The site on this DUF4397 domain-containing protein from Mucilaginibacter poses a chemical problem: how do you grip strands and loops made mostly of small residues? Threonine, serine, glycine and alanine dominate, alongside a proline, two tyrosines, a histidine and an aspartate. Every structure and outcome described here is a computed prediction, not a measurement.

The target sequence: MARLFSIGVNYYNATSYTCTIQLSGPTSHTITVAPGTTGSFGPITPGQYTVGIYTTGPGTYNYHLDGGGNSPTFINNDNGHGALYSINAQDNLTVGITN

The starting binder, a 126-residue nanobody: QVQLQESGGGLVMTGGSLRLSCAVSGRTSSIYVAAWFRQAPGKEREFVSGMLWNYAITYSADSVKDRFTISRDKTKNTVYLQMNSLKPEDTAVYYCAAAVTTININMRDPENYDYWGQGTQVTVSS

Numbering is sequential along each chain rather than by an antibody scheme. Substitutions are always in the binder, and each round starts from the running best and is compared with it.

## Round 1: Tyr59Ile

Q: Tyr59, in the binder's CDR2 loop, rests against target Ala14 and Gly36. If we swap in Tyr59Ile, does the predicted hold change?

A: Yes, it is far weaker, so the starting design stays. No reliable placement emerges for the binder. A branched aliphatic side chain probably cannot cover these small residues as the flat ring does.

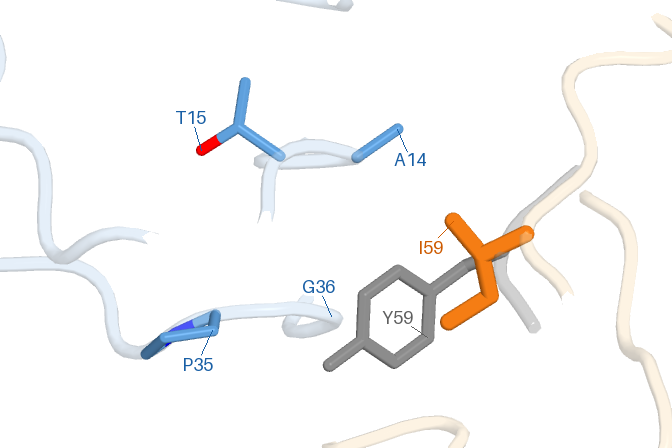
Tyr59Ile near target Ala14, Thr15, Pro35 and Gly36, with the old side chain gray, the new one orange and target residues blue. These views use one predicted model apiece and draw its polar contacts as dashes; the discussion ignores those that don't recur across predictions.

## Round 2: Asn104Ser + Ile105Val

Q: In CDR3, Asn104 grazes target Tyr11 and the Thr38 to Ser40 stretch, while Ile105 leans on target Thr38 and pairs with its backbone. After Asn104Ser + Ile105Val, does predicted binding drop?

A: No, it stays about level, and neither is kept. Ser104 remains peripheral, Val105 retains the backbone hydrogen bond without the packing, and binder Ile103 gains a backbone bond to target Ser40. These changes may offset each other.

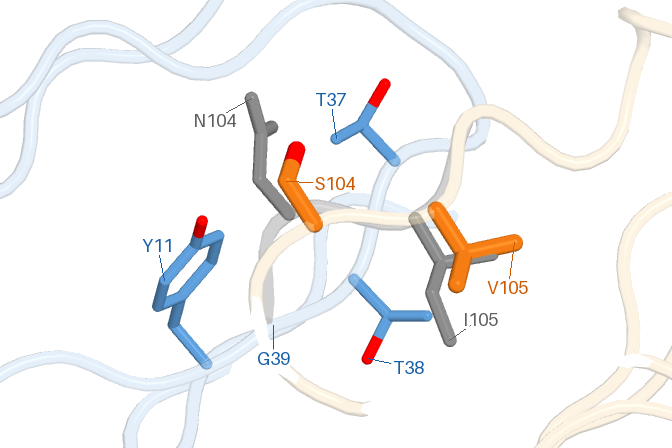
Asn104Ser + Ile105Val beside target Tyr11, Thr37, Thr38 and Gly39.

## Round 3: Ile57Ser

Q: CDR2's Ile57 sits against target Tyr12 and Thr98. Quick check on Ile57Ser: gain, loss or wash?

A: A predicted loss, so Ile57 stays. The binder's position becomes uncertain, perhaps because small, polar serine offers the target's ring little nonpolar surface.

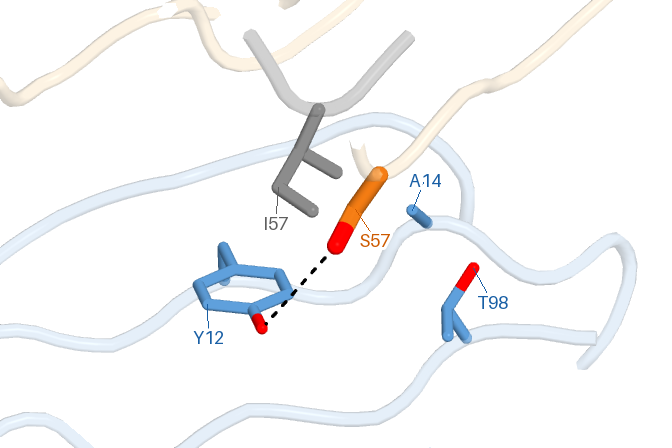
Ile57Ser near target Tyr12, Ala14 and Thr98.

## Round 4: Leu52Gly

Q: Leu52 in CDR2 nestles against target Tyr12 and Thr38. Does Leu52Gly weaken the modelled interaction?

A: Yes, greatly, and leucine is retained. No convincing complex forms. Removing the side chain likely leaves a gap and loosens the loop.

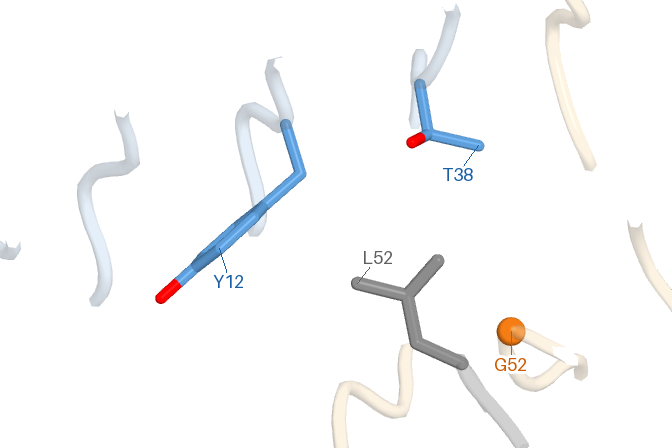
Leu52Gly beside target Tyr12 and Thr38.

## Round 5: Tyr59Trp

Q: Binder Tyr59 covers target Ala14 and Gly36. Would predicted binding be better or worse after Tyr59Trp?

A: Far worse, so tyrosine stays. The binder cannot be placed with confidence. Aromatic character alone seems insufficient, and the larger indole may not fit.

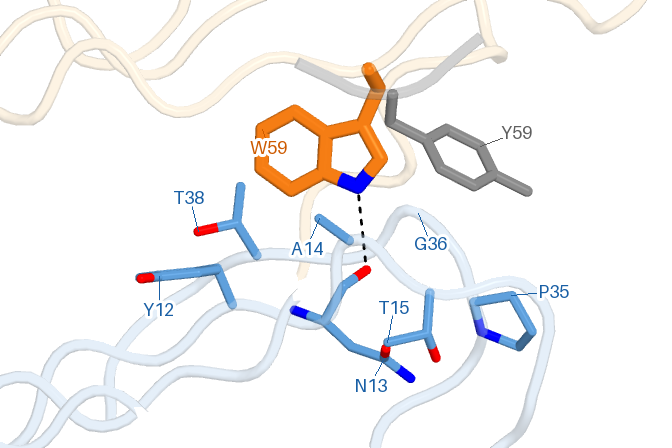
Tyr59Trp among target residues including Ala14, Thr15, Pro35 and Gly36.

## Round 6: Tyr55Arg

Q: CDR2's Tyr55 touches target His64 and Thr94, hydrogen bonding to the latter. With Tyr55Arg, does the binder hold on any differently?

A: Yes, it is predicted to hold better, and this becomes the running best. Arg55 still touches Thr94 and forms a salt bridge with target Asp66, while binder Tyr59 picks up target Thr15. The charge pairing, unavailable to tyrosine, is the likely benefit.

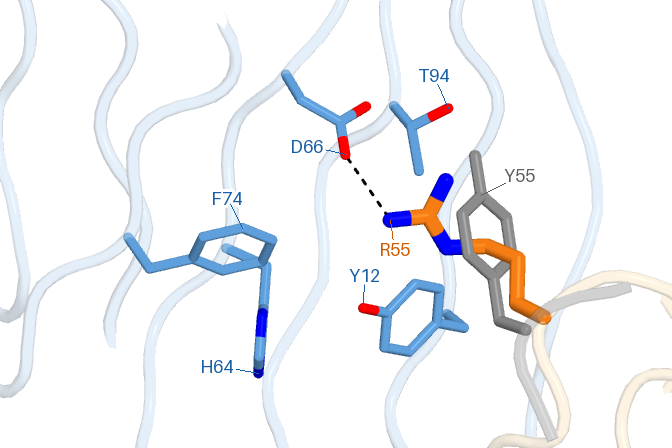
Tyr55Arg near target His64, Asp66 and Thr94.

## Round 7: Asn104His + Ile105Val

Q: Binder Asn104 skims target Tyr11 and the Thr37 to Ser40 stretch, and Ile105 pairs with the backbone of target Thr38. Does predicted binding fall after Asn104His + Ile105Val?

A: No, it rises, and both carry forward. His104 hydrogen bonds to Tyr11, Val105 keeps the pairing, and binder Ile103 gains a backbone bond to target Ser40. Those last two features also appear in round 2 without benefit, which suggests that histidine matters, though it is not tested alone.

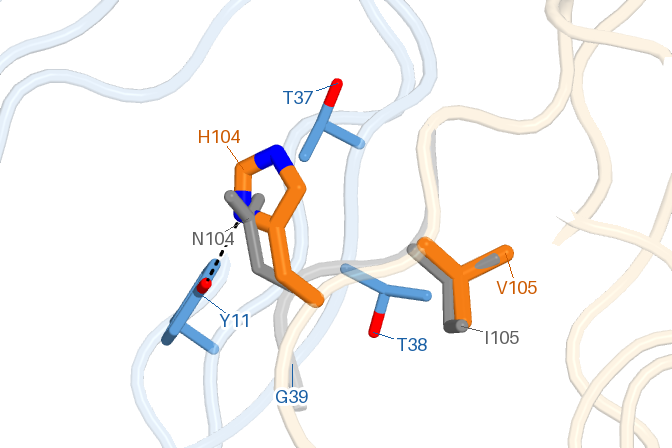
Asn104His + Ile105Val beside target Tyr11, Thr37, Thr38 and Gly39.

## Round 8: Tyr59Thr

Q: Binder Tyr59 now spans target Ala14, Thr15, Pro35 and Gly36. Is Tyr59Thr a gain, a loss or a wash?

A: A large predicted loss, and it is dropped. Thr59 holds only Ala14, touching it and hydrogen bonding to its backbone, while binder Thr102 loses a bond to target Ser40. The new hydrogen bond apparently cannot replace the ring's broad coverage.

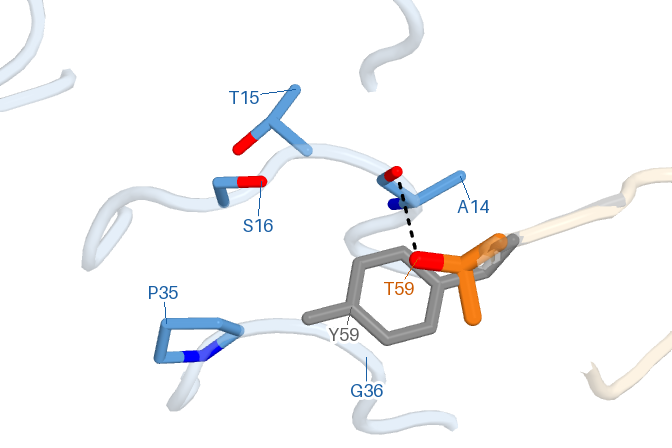
Tyr59Thr near target Ala14, Thr15, Pro35 and Gly36.

## Round 9: Val33Tyr + Ile103Thr

Q: CDR1's Val33 brushes target Thr38, and CDR3's Ile103 pairs with the backbone of target Ser40. Does Val33Tyr + Ile103Thr weaken the predicted interaction?

A: Yes, severely, so both are discarded. No dependable arrangement emerges. A bulky tyrosine might crowd the interface, but the two effects cannot be separated.

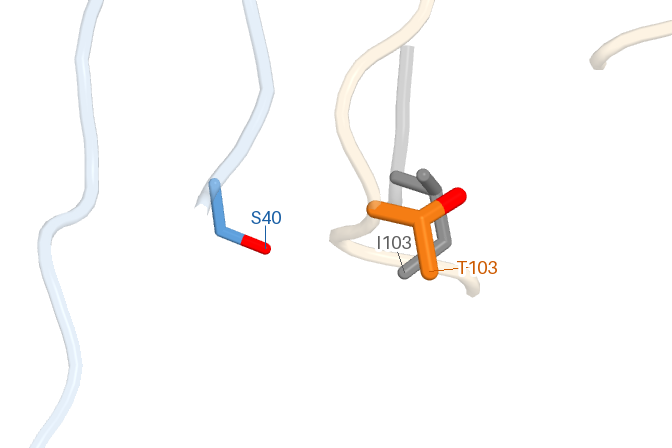
Ile103Thr beside target Ser40.

## Round 10: Asn106Tyr

Q: Asn106 in CDR3 lightly contacts target Pro35, Gly36 and Thr37. Should we expect better or worse binding after Asn106Tyr?

A: Worse, by prediction, so asparagine stays. Tyr106 makes the same faint contacts, and binder Tyr59 loses touch with target Thr15. These small changes do not clearly explain the decline.

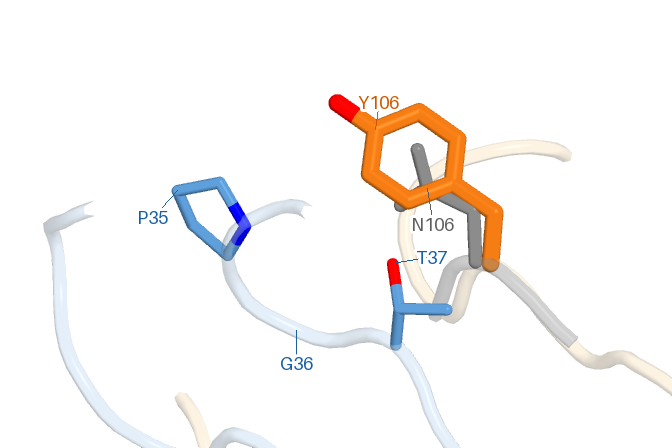
Asn106Tyr near target Pro35, Gly36 and Thr37.

## Round 11: Thr101Asn

Q: CDR3's Thr101 has no consistent contact with the target. If we swap in Thr101Asn, does the modelled grip change?

A: Yes, it tightens, and Asn101 joins the running best. It has no lasting target partner either, so contacts do not explain the gain. An effect on loop shape is possible.

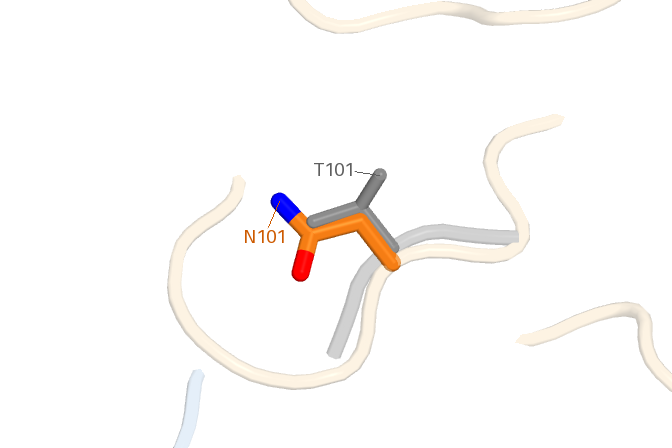
Thr101Asn, with no target residue close enough to draw.

## Round 12: Val105Gln + Arg108Leu

Q: In CDR3, Val105 pairs with the backbone of target Thr38, and Arg108 hydrogen bonds to that of target Pro35. After Val105Gln + Arg108Leu, does predicted binding go down?

A: Yes, steeply, and neither is kept. The complex is too uncertain to interpret. Leucine cannot donate arginine's hydrogen bond, but glutamine may also contribute.

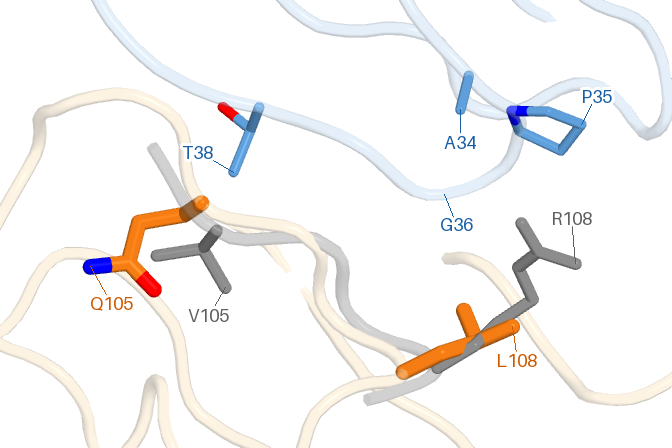
Val105Gln + Arg108Leu near target Ala34, Pro35, Gly36 and Thr38.

## Round 13: Met107Gln

Q: CDR3's Met107 lies against target Gly36, and their backbones hydrogen bond. Met107Gln: gain, loss or wash?

A: A heavy predicted loss, so methionine stays. The binder finds no reliable position. Glutamine is similar in length, suggesting that nonpolar character matters here.

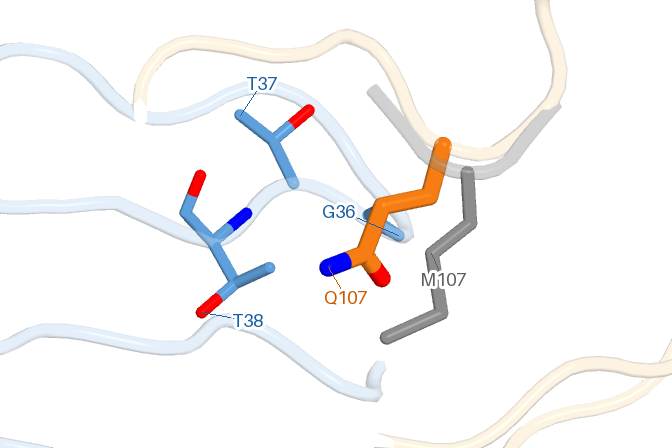
Met107Gln, laid onto the earlier design's pose, near target Gly36, Thr37 and Thr38.

## Round 14: Leu52Ser + Arg108Ser

Q: Binder Leu52 contacts target Tyr12 and Thr38, while Arg108 bonds to the backbone of target Pro35. Does Leu52Ser + Arg108Ser weaken the computed interaction?

A: Yes, by a lot, and the pair is dropped. Neither serine keeps a stable contact. Binder His104 gains contact with target Thr37, but binder Arg55 loses its salt bridge. Both serines are probably too short, though their shares of the loss are unknown.

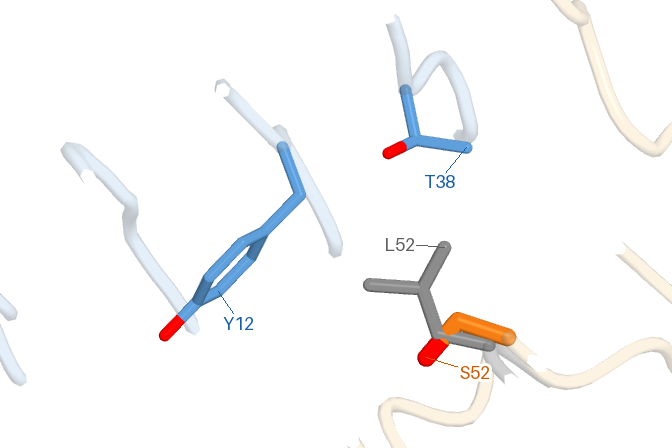
Leu52Ser beside target Tyr12 and Thr38.

## Round 15: Ile57Val

Q: Binder Ile57 meets target Tyr12 and Thr98. Would predicted binding be better or worse after Ile57Val?

A: Neither, it should be similar, and isoleucine stays. Val57 loses Thr98 but keeps Tyr12. Alongside the serine result, this suggests that nonpolar contact with Tyr12 matters most.

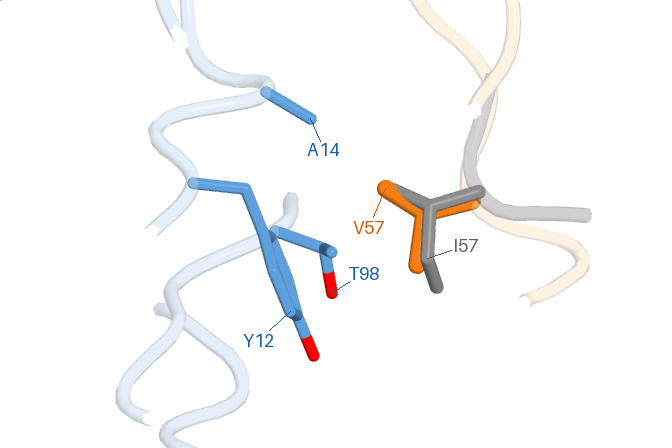
Ile57Val near target Tyr12, Ala14 and Thr98.

## Round 16: Arg55Tyr

Q: Binder Arg55 now hydrogen bonds to target His64 and Thr94, besides its salt bridge to Asp66. Does Arg55Tyr alter the predicted hold?

A: Yes, it loosens, so arginine remains. Tyr55 recovers its original His64 and Thr94 contacts but has no salt bridge, supporting the charge explanation from round 6.

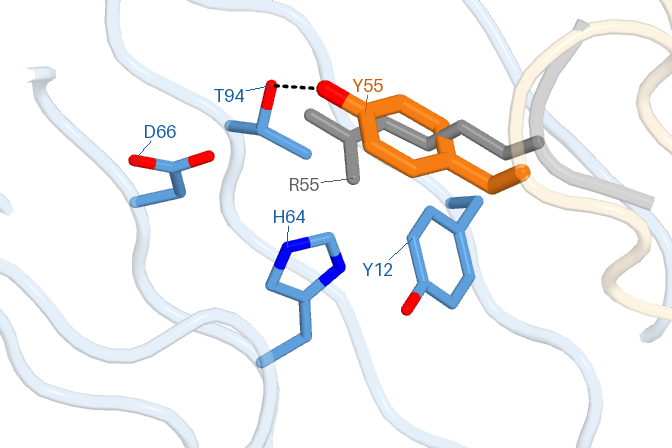
Arg55Tyr near target His64, Asp66 and Thr94.

## Round 17: Tyr59Leu

Q: Binder Tyr59 currently covers target Ala14, Pro35 and Gly36. Does predicted binding decline after Tyr59Leu?

A: Yes, sharply, and tyrosine is retained. Leu59 rests only against target Thr15. With isoleucine, tryptophan and threonine also faring badly, tyrosine's particular shape seems to count for more than hydrophobicity.

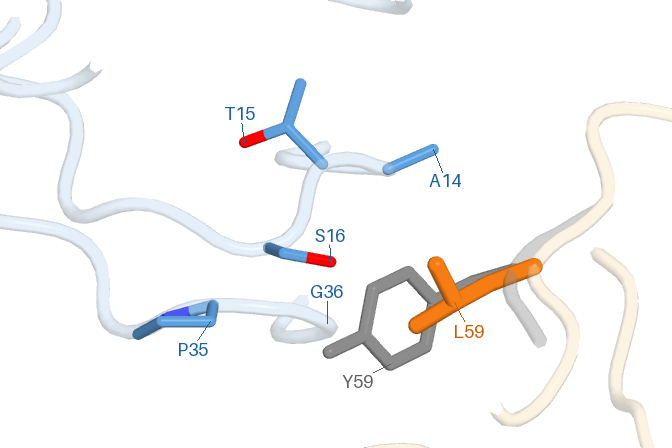
Tyr59Leu near target Ala14, Thr15, Pro35 and Gly36.

## Round 18: Met107Ser

Q: Binder Met107 both touches target Gly36 and pairs with its backbone. Quick check on Met107Ser: gain, loss or wash?

A: A large predicted loss, so it is discarded. As with glutamine, no trustworthy complex emerges. Either replacement could in principle make the backbone bond, so methionine's side chain probably supplies needed packing.

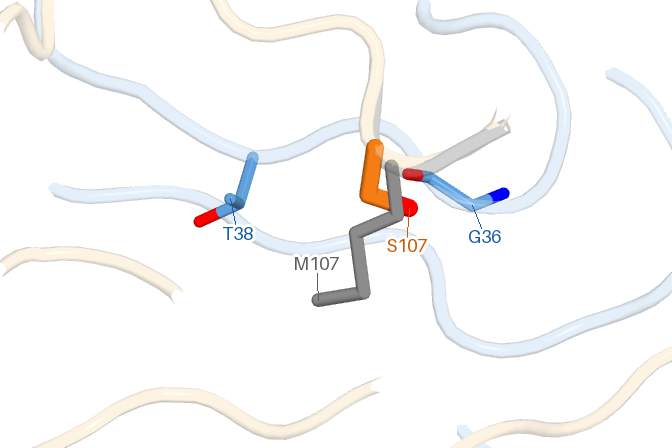
Met107Ser, laid onto the earlier design's pose, near target Gly36 and Thr38.

## Round 19: Val100Thr + Ile103Glu

Q: In CDR3, Val100 has no regular target partner, and Ile103 pairs with the backbone of target Ser40. Does Val100Thr + Ile103Glu weaken the modelled interaction?

A: No, it is essentially unaffected, and the running best stands. Thr100 remains unengaged and Glu103 preserves the pairing, plausibly because a backbone bond can tolerate different side chains.

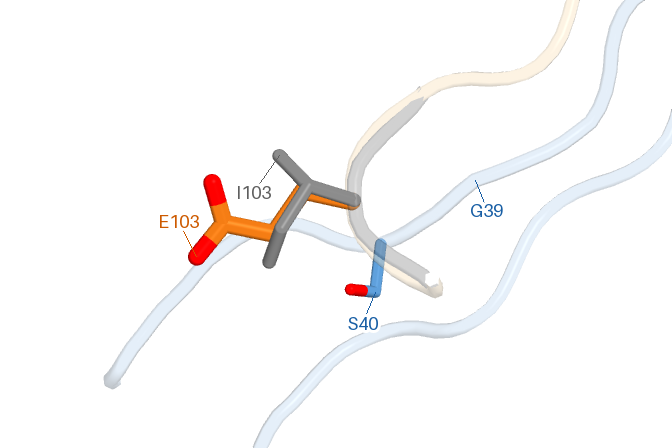
Ile103Glu beside target Gly39 and Ser40.

## What this target wants

The overall best carries Tyr55Arg + Thr101Asn + Asn104His + Ile105Val. It is predicted to be far better than the start, with a confidently modelled interface.

Its sequence: QVQLQESGGGLVMTGGSLRLSCAVSGRTSSIYVAAWFRQAPGKEREFVSGMLWNRAITYSADSVKDRFTISRDKTKNTVYLQMNSLKPEDTAVYYCAAAVNTIHVNMRDPENYDYWGQGTQVTVSS

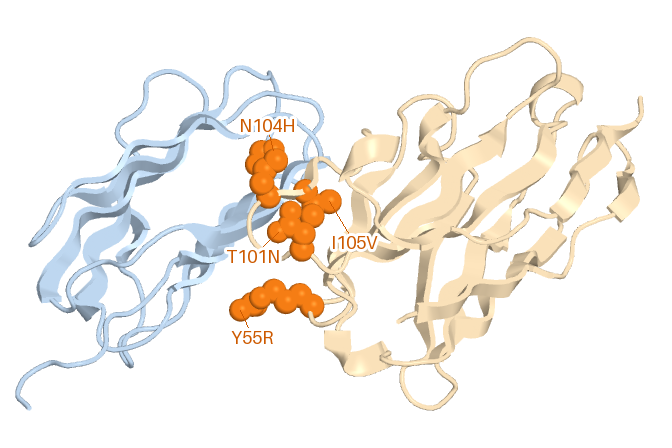
The final complex, with the target pale blue, the binder pale orange and side chains that differ from the start as orange spheres.

The predictions favor a CDR3 that pairs backbone to backbone with the target's strand: binder positions 102 and 103 with Ser40, 105 with Thr38, and 107 with Gly36. Side-chain hydrogen bonds surround this pairing, from binder Tyr32 to target Thr38 and Gly39, His104 to target Tyr11, and Arg108 to target Pro35. The binder's framework Asp62 also bonds to target Ser16.

For packing, they favor binder Leu52 and either isoleucine or valine at 57 against target Tyr12, tyrosine at 59 over target Ala14, Pro35 and Gly36, and methionine at 107. They also prefer arginine at 55, facing target Asp66, and asparagine at 101 for reasons that remain unclear.

The predictions argue against replacing binder Tyr59, stripping the side chain from 52, putting polar residues at 57 or 107, or placing tyrosine at 106. Replacing Arg108 and introducing Tyr33, Thr103 or Gln105 also look risky, though that evidence comes only from paired substitutions.